The target was an SH3 domain-containing protein from Streptomycetaceae, possibly a single domain of a longer chain.

Target sequence: MRKIATAAAAGLLSLGAVGAGAGVASAGSWGGYDTRDGGVALRTCANTSCTLQGRGYSDQSAWIYCFVTGQNINGNTGWSYKDHYLANGSYWATNYSANSYMWAYNTTYHC

Starting binder, a 120-residue nanobody: EVQLVESGGGLVQAGGSLRLSCAASGFTLDNSMVTWYRQAPGKEREWVAAIITDRFKFYADSVKGRFTISRDNSKNTVYLQMNSLKPEDTAVYYCNVITYDALGRKHEYWGQGTQVTVSS

In silico complex, binder last:
């Protein structure tokens, strides 16, 4: 049973644990990466066969425009379509990452 | 009308402190990344610190442990607390905001800057 510490993580959701219909969707949301060793893949589409553009780390962030349905990763078919930002706040690229490895302040719409 | 106004700059002796403010009007900072940059005369603009929400705070190596970025959403303002100031910190400090509107459109705003001068 997965409970986010909602007071301390107000607006913070582990997208790997959210599943379907986890509450209020917004027009977009800031989010980030639940880093694994080696970082979270930043891809050109919502599949591991898509071009790997780079990797996102826990000191980096993203503006998530919407979710898409893509390859099932650890039981989750959700992927984020997002603007990736470097640790220094610079925009890097717009790309996809599996929701299993991301957090966000809000859920958002599917596109 | 959208405005970003920096304030809190001034002259301070080395070892002293200043608190810079970046106040926004015409939009809310709720969905914004706010970044402080600085530029000394004749030098390239240098990234200093950034904040996204209350969770994600980032600092340049040259200011870690001395500068603290924070946000007060009730005042729609981001602060840069600068402690243990050195002459090398002398610059015009600029506030930059990247924000996304209700239609998901990205906007970037810059303030006019506030001068910080650290005398030795």

The site on the target was rich in aromatic residues. Its strands supplied Trp30, Trp63, Tyr65, Tyr85 and Trp103, along with the acidic Asp83, and its loops added Asp59, Ala87 to Gly89, and Tyr105. Numbering is sequential along each chain and follows no antibody scheme.

All structures and effects on binding were computed predictions, not measurements. Each design was made from the best one so far, called the reference, and compared with it.

## Design 1: M33Y and Y100R

The binder's Met33, in CDR1, lay against target Trp30, Tyr85 and Gly89. Its Tyr100, in CDR3, nestled among target Trp30, Trp63 and Tyr65 and hydrogen-bonded to Asp83 and Tyr85. Introducing M33Y and Y100R was predicted to lower binding sharply. No reliable bound pose emerged, and the damage could not be assigned to either swap.

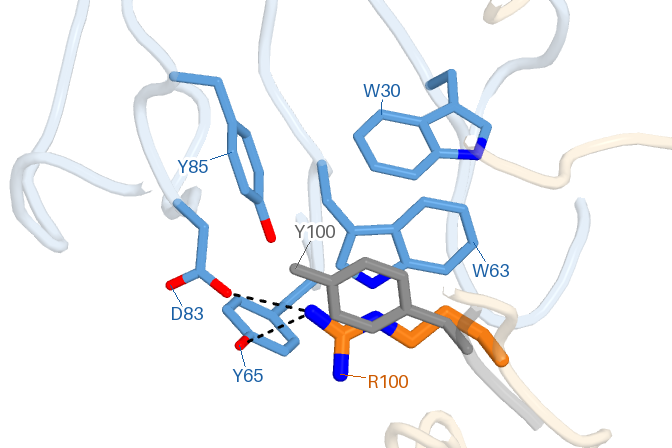
Y100R beside target Trp30, Trp63, Tyr65, Asp83 and Tyr85, with the old side chain gray, the new one orange and target residues blue. The close-ups each come from a single predicted structure, whose polar contacts are dashed; a bond that most other predictions lack is treated as absent in the text.

## Design 2: D54Y

Asp54, in CDR2, only grazed target Tyr105. Relative to the reference, D54Y made the modelled interaction neither stronger nor weaker. The tyrosine found no lasting partner, which probably explained the tie, and it was not kept.

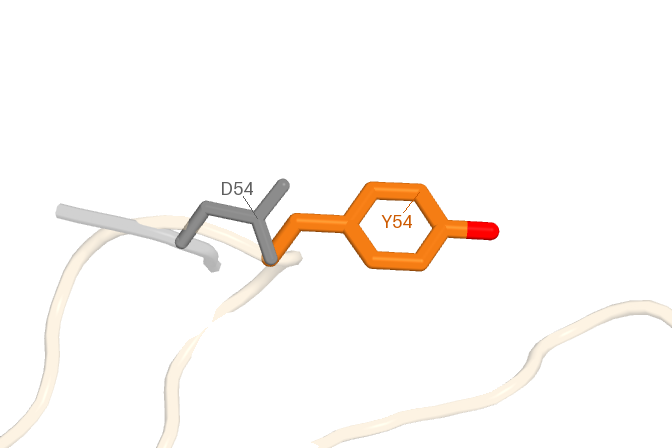
D54Y, with no target residue near enough to draw.

## Design 3: S32K and Y100W

Ser32, in CDR1, brushed target Trp30, while binder Tyr100 occupied the target's aromatic cluster. With S32K and Y100W, predicted binding went down steeply, and the binder could not be placed with confidence. Tryptophan is bulkier than tyrosine and lacks its hydroxyl, although the lysine may also have contributed.

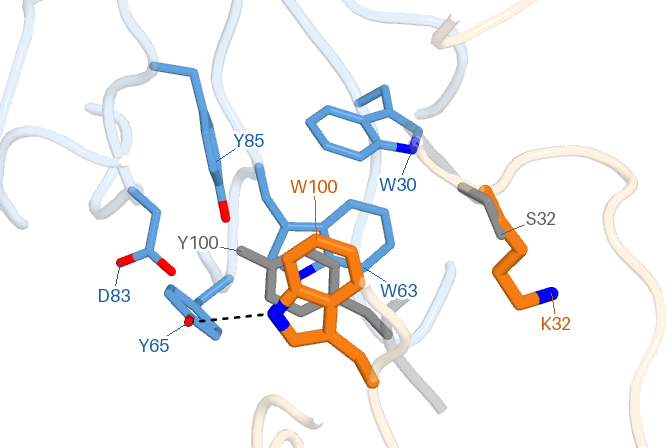
Y100W and S32K with target Trp30, Trp63, Tyr65, Asp83 and Tyr85.

## Design 4: Y100M

This swap removed both the ring of binder Tyr100 and the hydroxyl that could bond to target Asp83 and Tyr85. The Y100M change greatly decreased predicted affinity, leaving no trustworthy pose. A flexible hydrophobic chain apparently could not replace a flat ring with a polar tip.

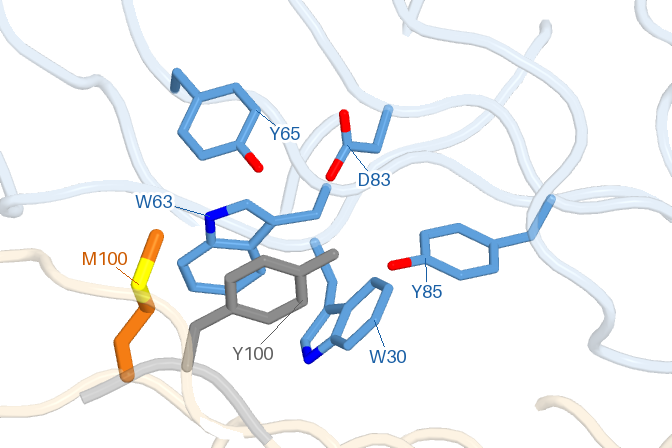
Y100M with target Trp30, Trp63, Tyr65, Asp83 and Tyr85.

## Design 5: S32A and I98K

Binder Ser32 had only marginal contact with target Trp30, and Ile98, in CDR3, rested on target Tyr85. With S32A and I98K, computed binding improved, and this design became the reference.

Binder Ala32 remained peripheral, whereas Lys98 still leaned on target Tyr85 and added a hydrogen bond to the Gly89 backbone. Binder Tyr100 also gained packing against Tyr85, and framework Tyr37 replaced Trp47 in bonding to the backbone of target Asn88. Lysine's hydrocarbon stem and polar tip plausibly suited this spot, but neither swap was tested alone.

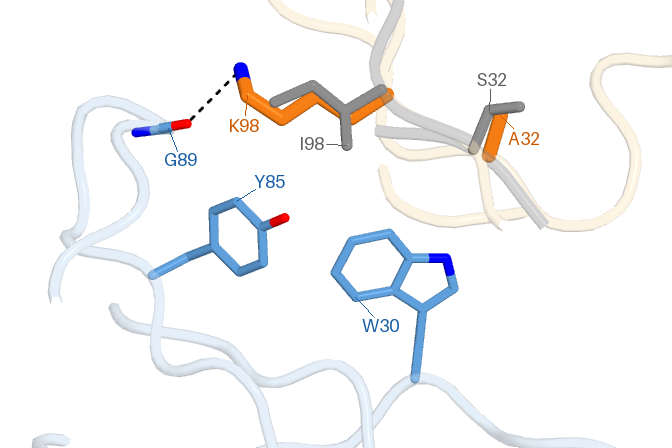
I98K and S32A with target Trp30, Tyr85 and Gly89.

## Design 6: M33I

In the new reference, binder Met33 spanned target Trp30 and Tyr85. Introducing M33I lowered predicted binding. Isoleucine kept the Trp30 contact but lost Tyr85, suggesting that a shorter, branched chain fitted these rings less well.

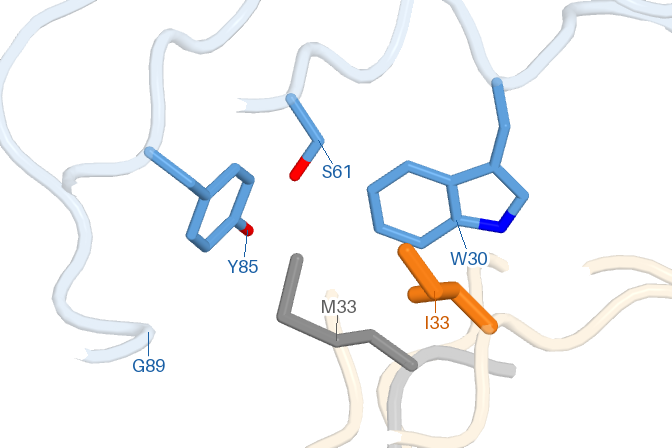
M33I with target Trp30, Ser61, Tyr85 and Gly89.

## Design 7: N31Q and M33I

Asn31, in CDR1, made a backbone hydrogen bond to target Trp30 and lay against Trp63, while binder Met33 touched target Trp30 and Tyr85. Relative to the reference, N31Q with M33I made the modelled interaction weaker. The glutamine only skimmed both tryptophans, and binder Tyr37 lost its bond to target Asn88. The isoleucine reached both of its rings this time, so reach alone was unlikely to explain the preference for methionine.

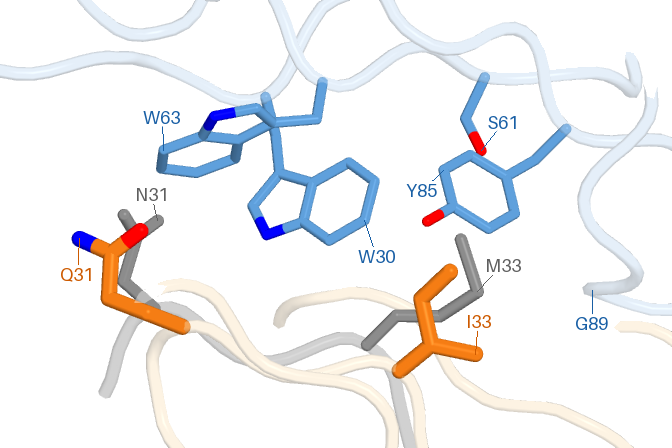
M33I and N31Q with target Trp30, Trp63 and Tyr85.

## Design 8: T35A and R55H

Thr35, in CDR1, lightly touched target Asn88, and Arg55, in CDR2, lay along target Ala9, Ala10 and Tyr105. With T35A and R55H, predicted binding stayed put. The alanine had no stable contact, while the histidine bonded to the backbone of target Ala10 and met Leu12. One set of contacts seemed to have been traded for another, and the reference stood.

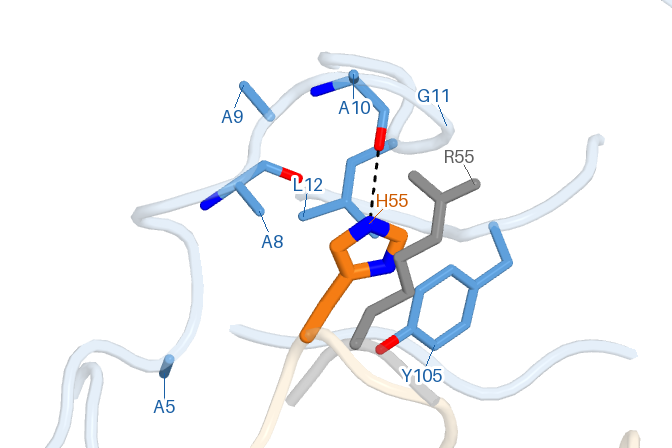
R55H with target Ala9, Ala10, Leu12 and Tyr105.

## Design 9: F58M and K106D

Phe58, in CDR2, sat against target Asp59, and Lys106, in CDR3, formed a salt bridge with target Asp83. Together, F58M and K106D did not appreciably alter predicted affinity and were not kept. The methionine preserved the Asp59 contact, but the salt bridge disappeared. New hydrogen bonds from binder Asp30 to target Tyr105 and from binder Asn31 to the target Gly28 backbone may have compensated.

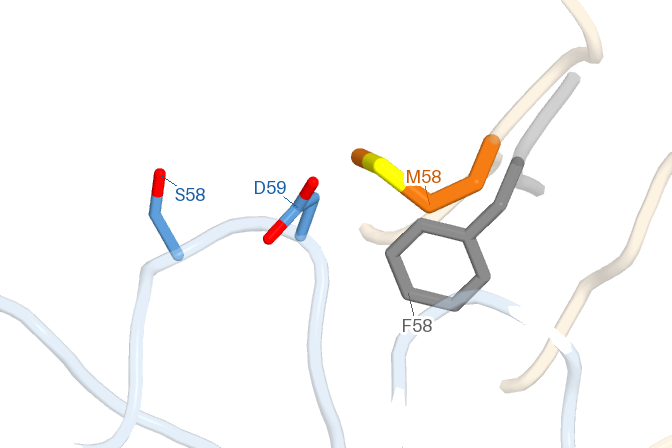
F58M with target Ser58 and Asp59.

## Design 10: M33Y and G104L

Binder Met33 contacted target Trp30 and Tyr85, and Gly104, in CDR3, just reached target Tyr65. With M33Y and G104L, computed binding deteriorated versus the reference. The tyrosine retained both partners, and the leucine settled against target Ala27, Trp63 and Tyr65. The contacts did not explain the loss.

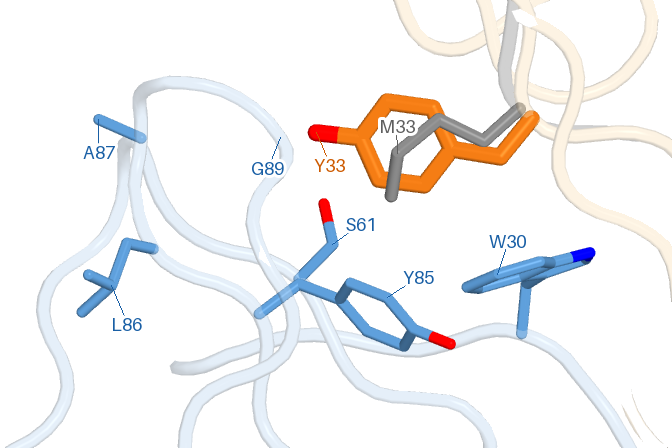
M33Y with target Trp30, Tyr85 and neighbouring residues.

## Design 11: R55D and K98R

Binder Arg55 touched target Ala9, Ala10 and Tyr105, while binder Lys98 engaged target Tyr85 and Gly89. Introducing R55D and K98R was predicted to lower binding. The aspartate made only glancing contacts. Binder Arg98 kept the Gly89 bond, but both it and Tyr100 lost their packing against target Tyr85. That loosening was a plausible cause, though the new negative charge could also have mattered.

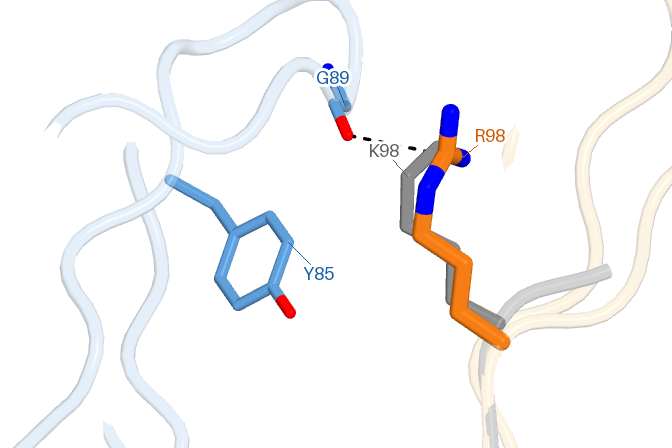
K98R with target Tyr85 and Gly89.

## Design 12: N31F and M33S

Between them, binder Asn31 and Met33 covered target Trp30, Trp63 and Tyr85. Relative to the reference, N31F with M33S made the predicted interaction much weaker. The phenylalanine kept the backbone bond to Trp30 but missed Trp63, and the small serine touched only Trp30. CDR1 had probably lost too much of its hold on the aromatic surface.

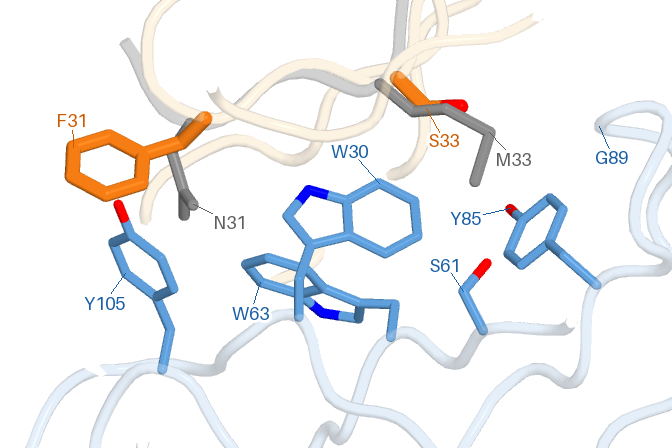
M33S and N31F with target Trp30, Trp63, Tyr85 and Tyr105.

## Design 13: Y100T

Binder Tyr100 was enclosed by target Trp30, Trp63, Tyr65 and Tyr85, with hydrogen bonds to Asp83 and Tyr85. With Y100T, predicted binding fell heavily, and no dependable pose remained. Threonine has a hydroxyl but was presumably too short to fill the space or reach the same partners.

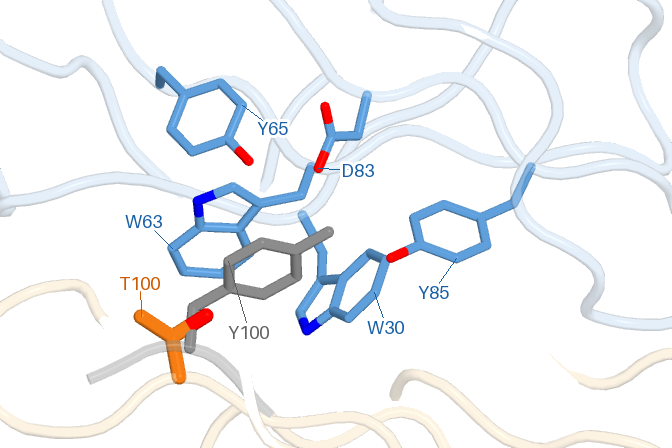
Y100T laid onto the earlier design's pose, with target Trp30, Trp63, Tyr65, Asp83 and Tyr85.

## Design 14: T99Y

Thr99, in CDR3, had no persistent contact with the target. The T99Y change left predicted affinity about the same and was not carried forward. The tyrosine also went unpartnered, so this side chain likely pointed away from the site.

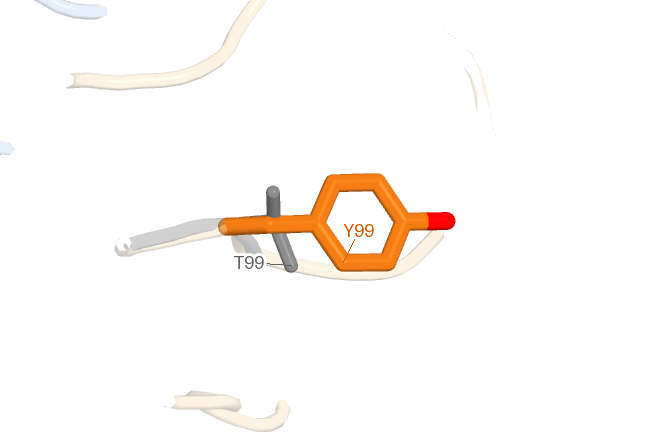
T99Y, with no target residue close enough to show.

## Design 15: Y100H

Binder Tyr100 linked the target's aromatic cluster to Asp83. With Y100H, computed binding deteriorated versus the reference. The histidine touched only target Trp63 and made neither of tyrosine's hydrogen bonds. Its small ring seemed to preserve part of the fit, since the loss was milder than with methionine or threonine.

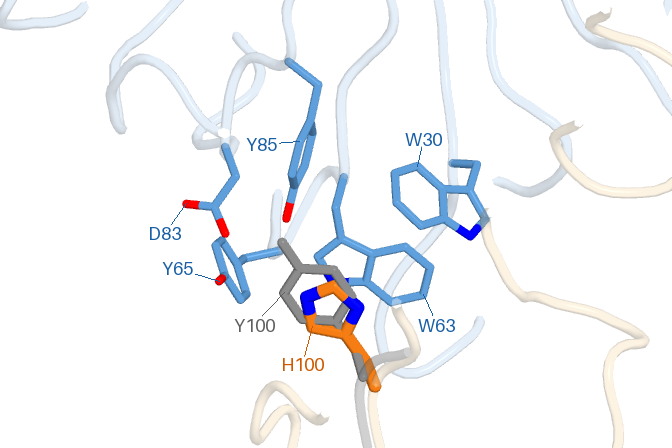
Y100H with target Trp30, Trp63, Tyr65, Asp83 and Tyr85.

## Design 16: R55T

Binder Arg55 stretched across target Ala9, Ala10 and Tyr105. Introducing R55T raised predicted binding, and this design became the reference. The threonine held no steady contact, while neighbouring binder Phe56 left target Leu12 and met Ser61. A small, neutral residue may have let CDR2 settle better, but its own contacts did not explain the gain.

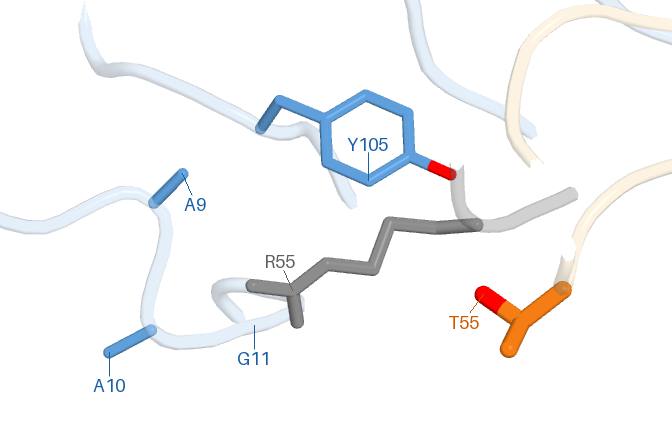
R55T with target Ala9, Ala10, Gly11 and Tyr105.

## Design 17: F58I

Binder Phe58 rested on target Asp59. Relative to the reference, F58I made the modelled interaction neither stronger nor weaker, and it was not kept. The isoleucine touched target Asp59 and Ala87, and binder Ile52 and Thr55 gained hydrogen bonds to target Tyr105, without evident benefit. Position 58 appeared to accept several hydrophobic shapes.

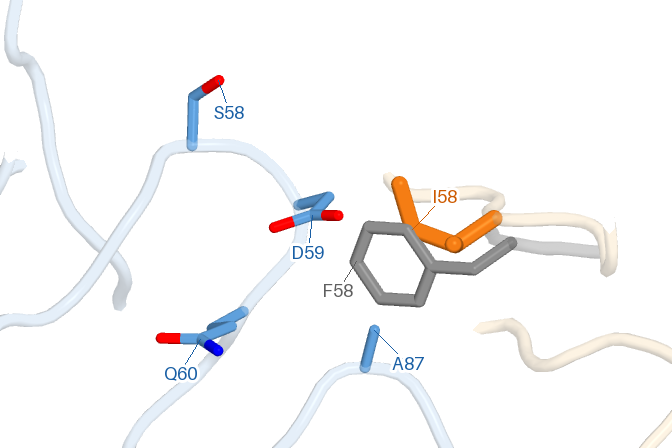
F58I with target Ser58, Asp59, Gln60 and Ala87.

## Design 18: N31Q and L103S

Binder Asn31 engaged target Trp30 and Trp63, whereas Leu103, in CDR3, had no regular partner. With N31Q and L103S, predicted binding went down. The serine likewise made no lasting contact, and the glutamine kept the Trp30 backbone bond but lost Trp63, making N31Q the likelier cause.

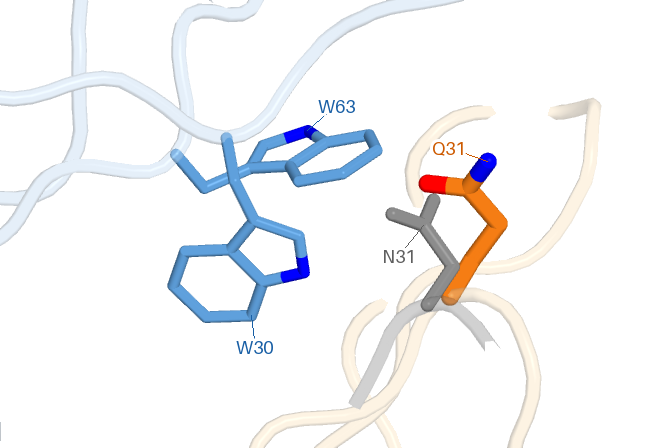
N31Q with target Trp30 and Trp63.

## Design 19: N31Q

Here binder Asn31, bonded to target Trp30 and resting on Trp63, was replaced alone. The N31Q change decreased predicted affinity. Again the backbone bond survived and the Trp63 contact did not, suggesting that one extra methylene was enough to spoil the fit.

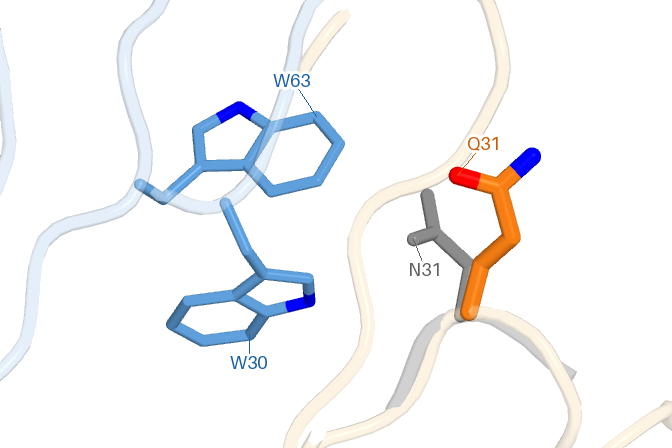
N31Q alone, with target Trp30 and Trp63.

## The final design

Design 16 was the best overall, carrying S32A, R55T and I98K. It was predicted to bind better than the starting nanobody, with moderate confidence in the modelled interface.

Final sequence: EVQLVESGGGLVQAGGSLRLSCAASGFTLDNAMVTWYRQAPGKEREWVAAIITDTFKFYADSVKGRFTISRDNSKNTVYLQMNSLKPEDTAVYYCNVKTYDALGRKHEYWGQGTQVTVSS

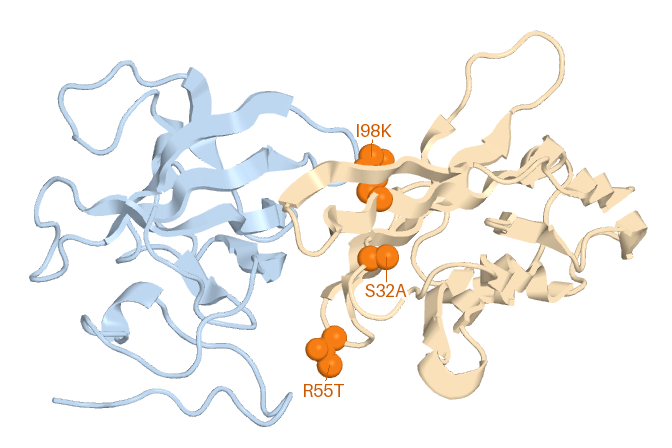
The whole final complex, with the target pale blue, the binder pale orange and side chains that differ from the start as orange spheres.

## What the predictions favored

Above all, the predictions favored tyrosine at binder position 100, with its ring among target Trp30, Trp63, Tyr65 and Tyr85 and hydrogen bonds to Asp83 and Tyr85. In CDR1, they favored the compact Asn31 against target Trp63 and the flexible, unbranched Met33 across target Trp30 and Tyr85. Every design that replaced one of these three binder residues fared worse.

Binder Lys98, introduced together with Ala32, supplied both packing on target Tyr85 and a bond to the Gly89 backbone. At binder position 55, small, neutral threonine did best. Binder position 58 tolerated other hydrophobic residues, positions 54 and 99 accepted tyrosine, and the Lys106 salt bridge appeared dispensable in its one paired test.

The changes to avoid were replacing the binder's Tyr100, lengthening Asn31, and shortening or branching Met33, with arginine at 98 also suspect. Extra contacts alone did not ensure better predicted binding, and the favored designs all kept a close fit to the target's aromatic cluster.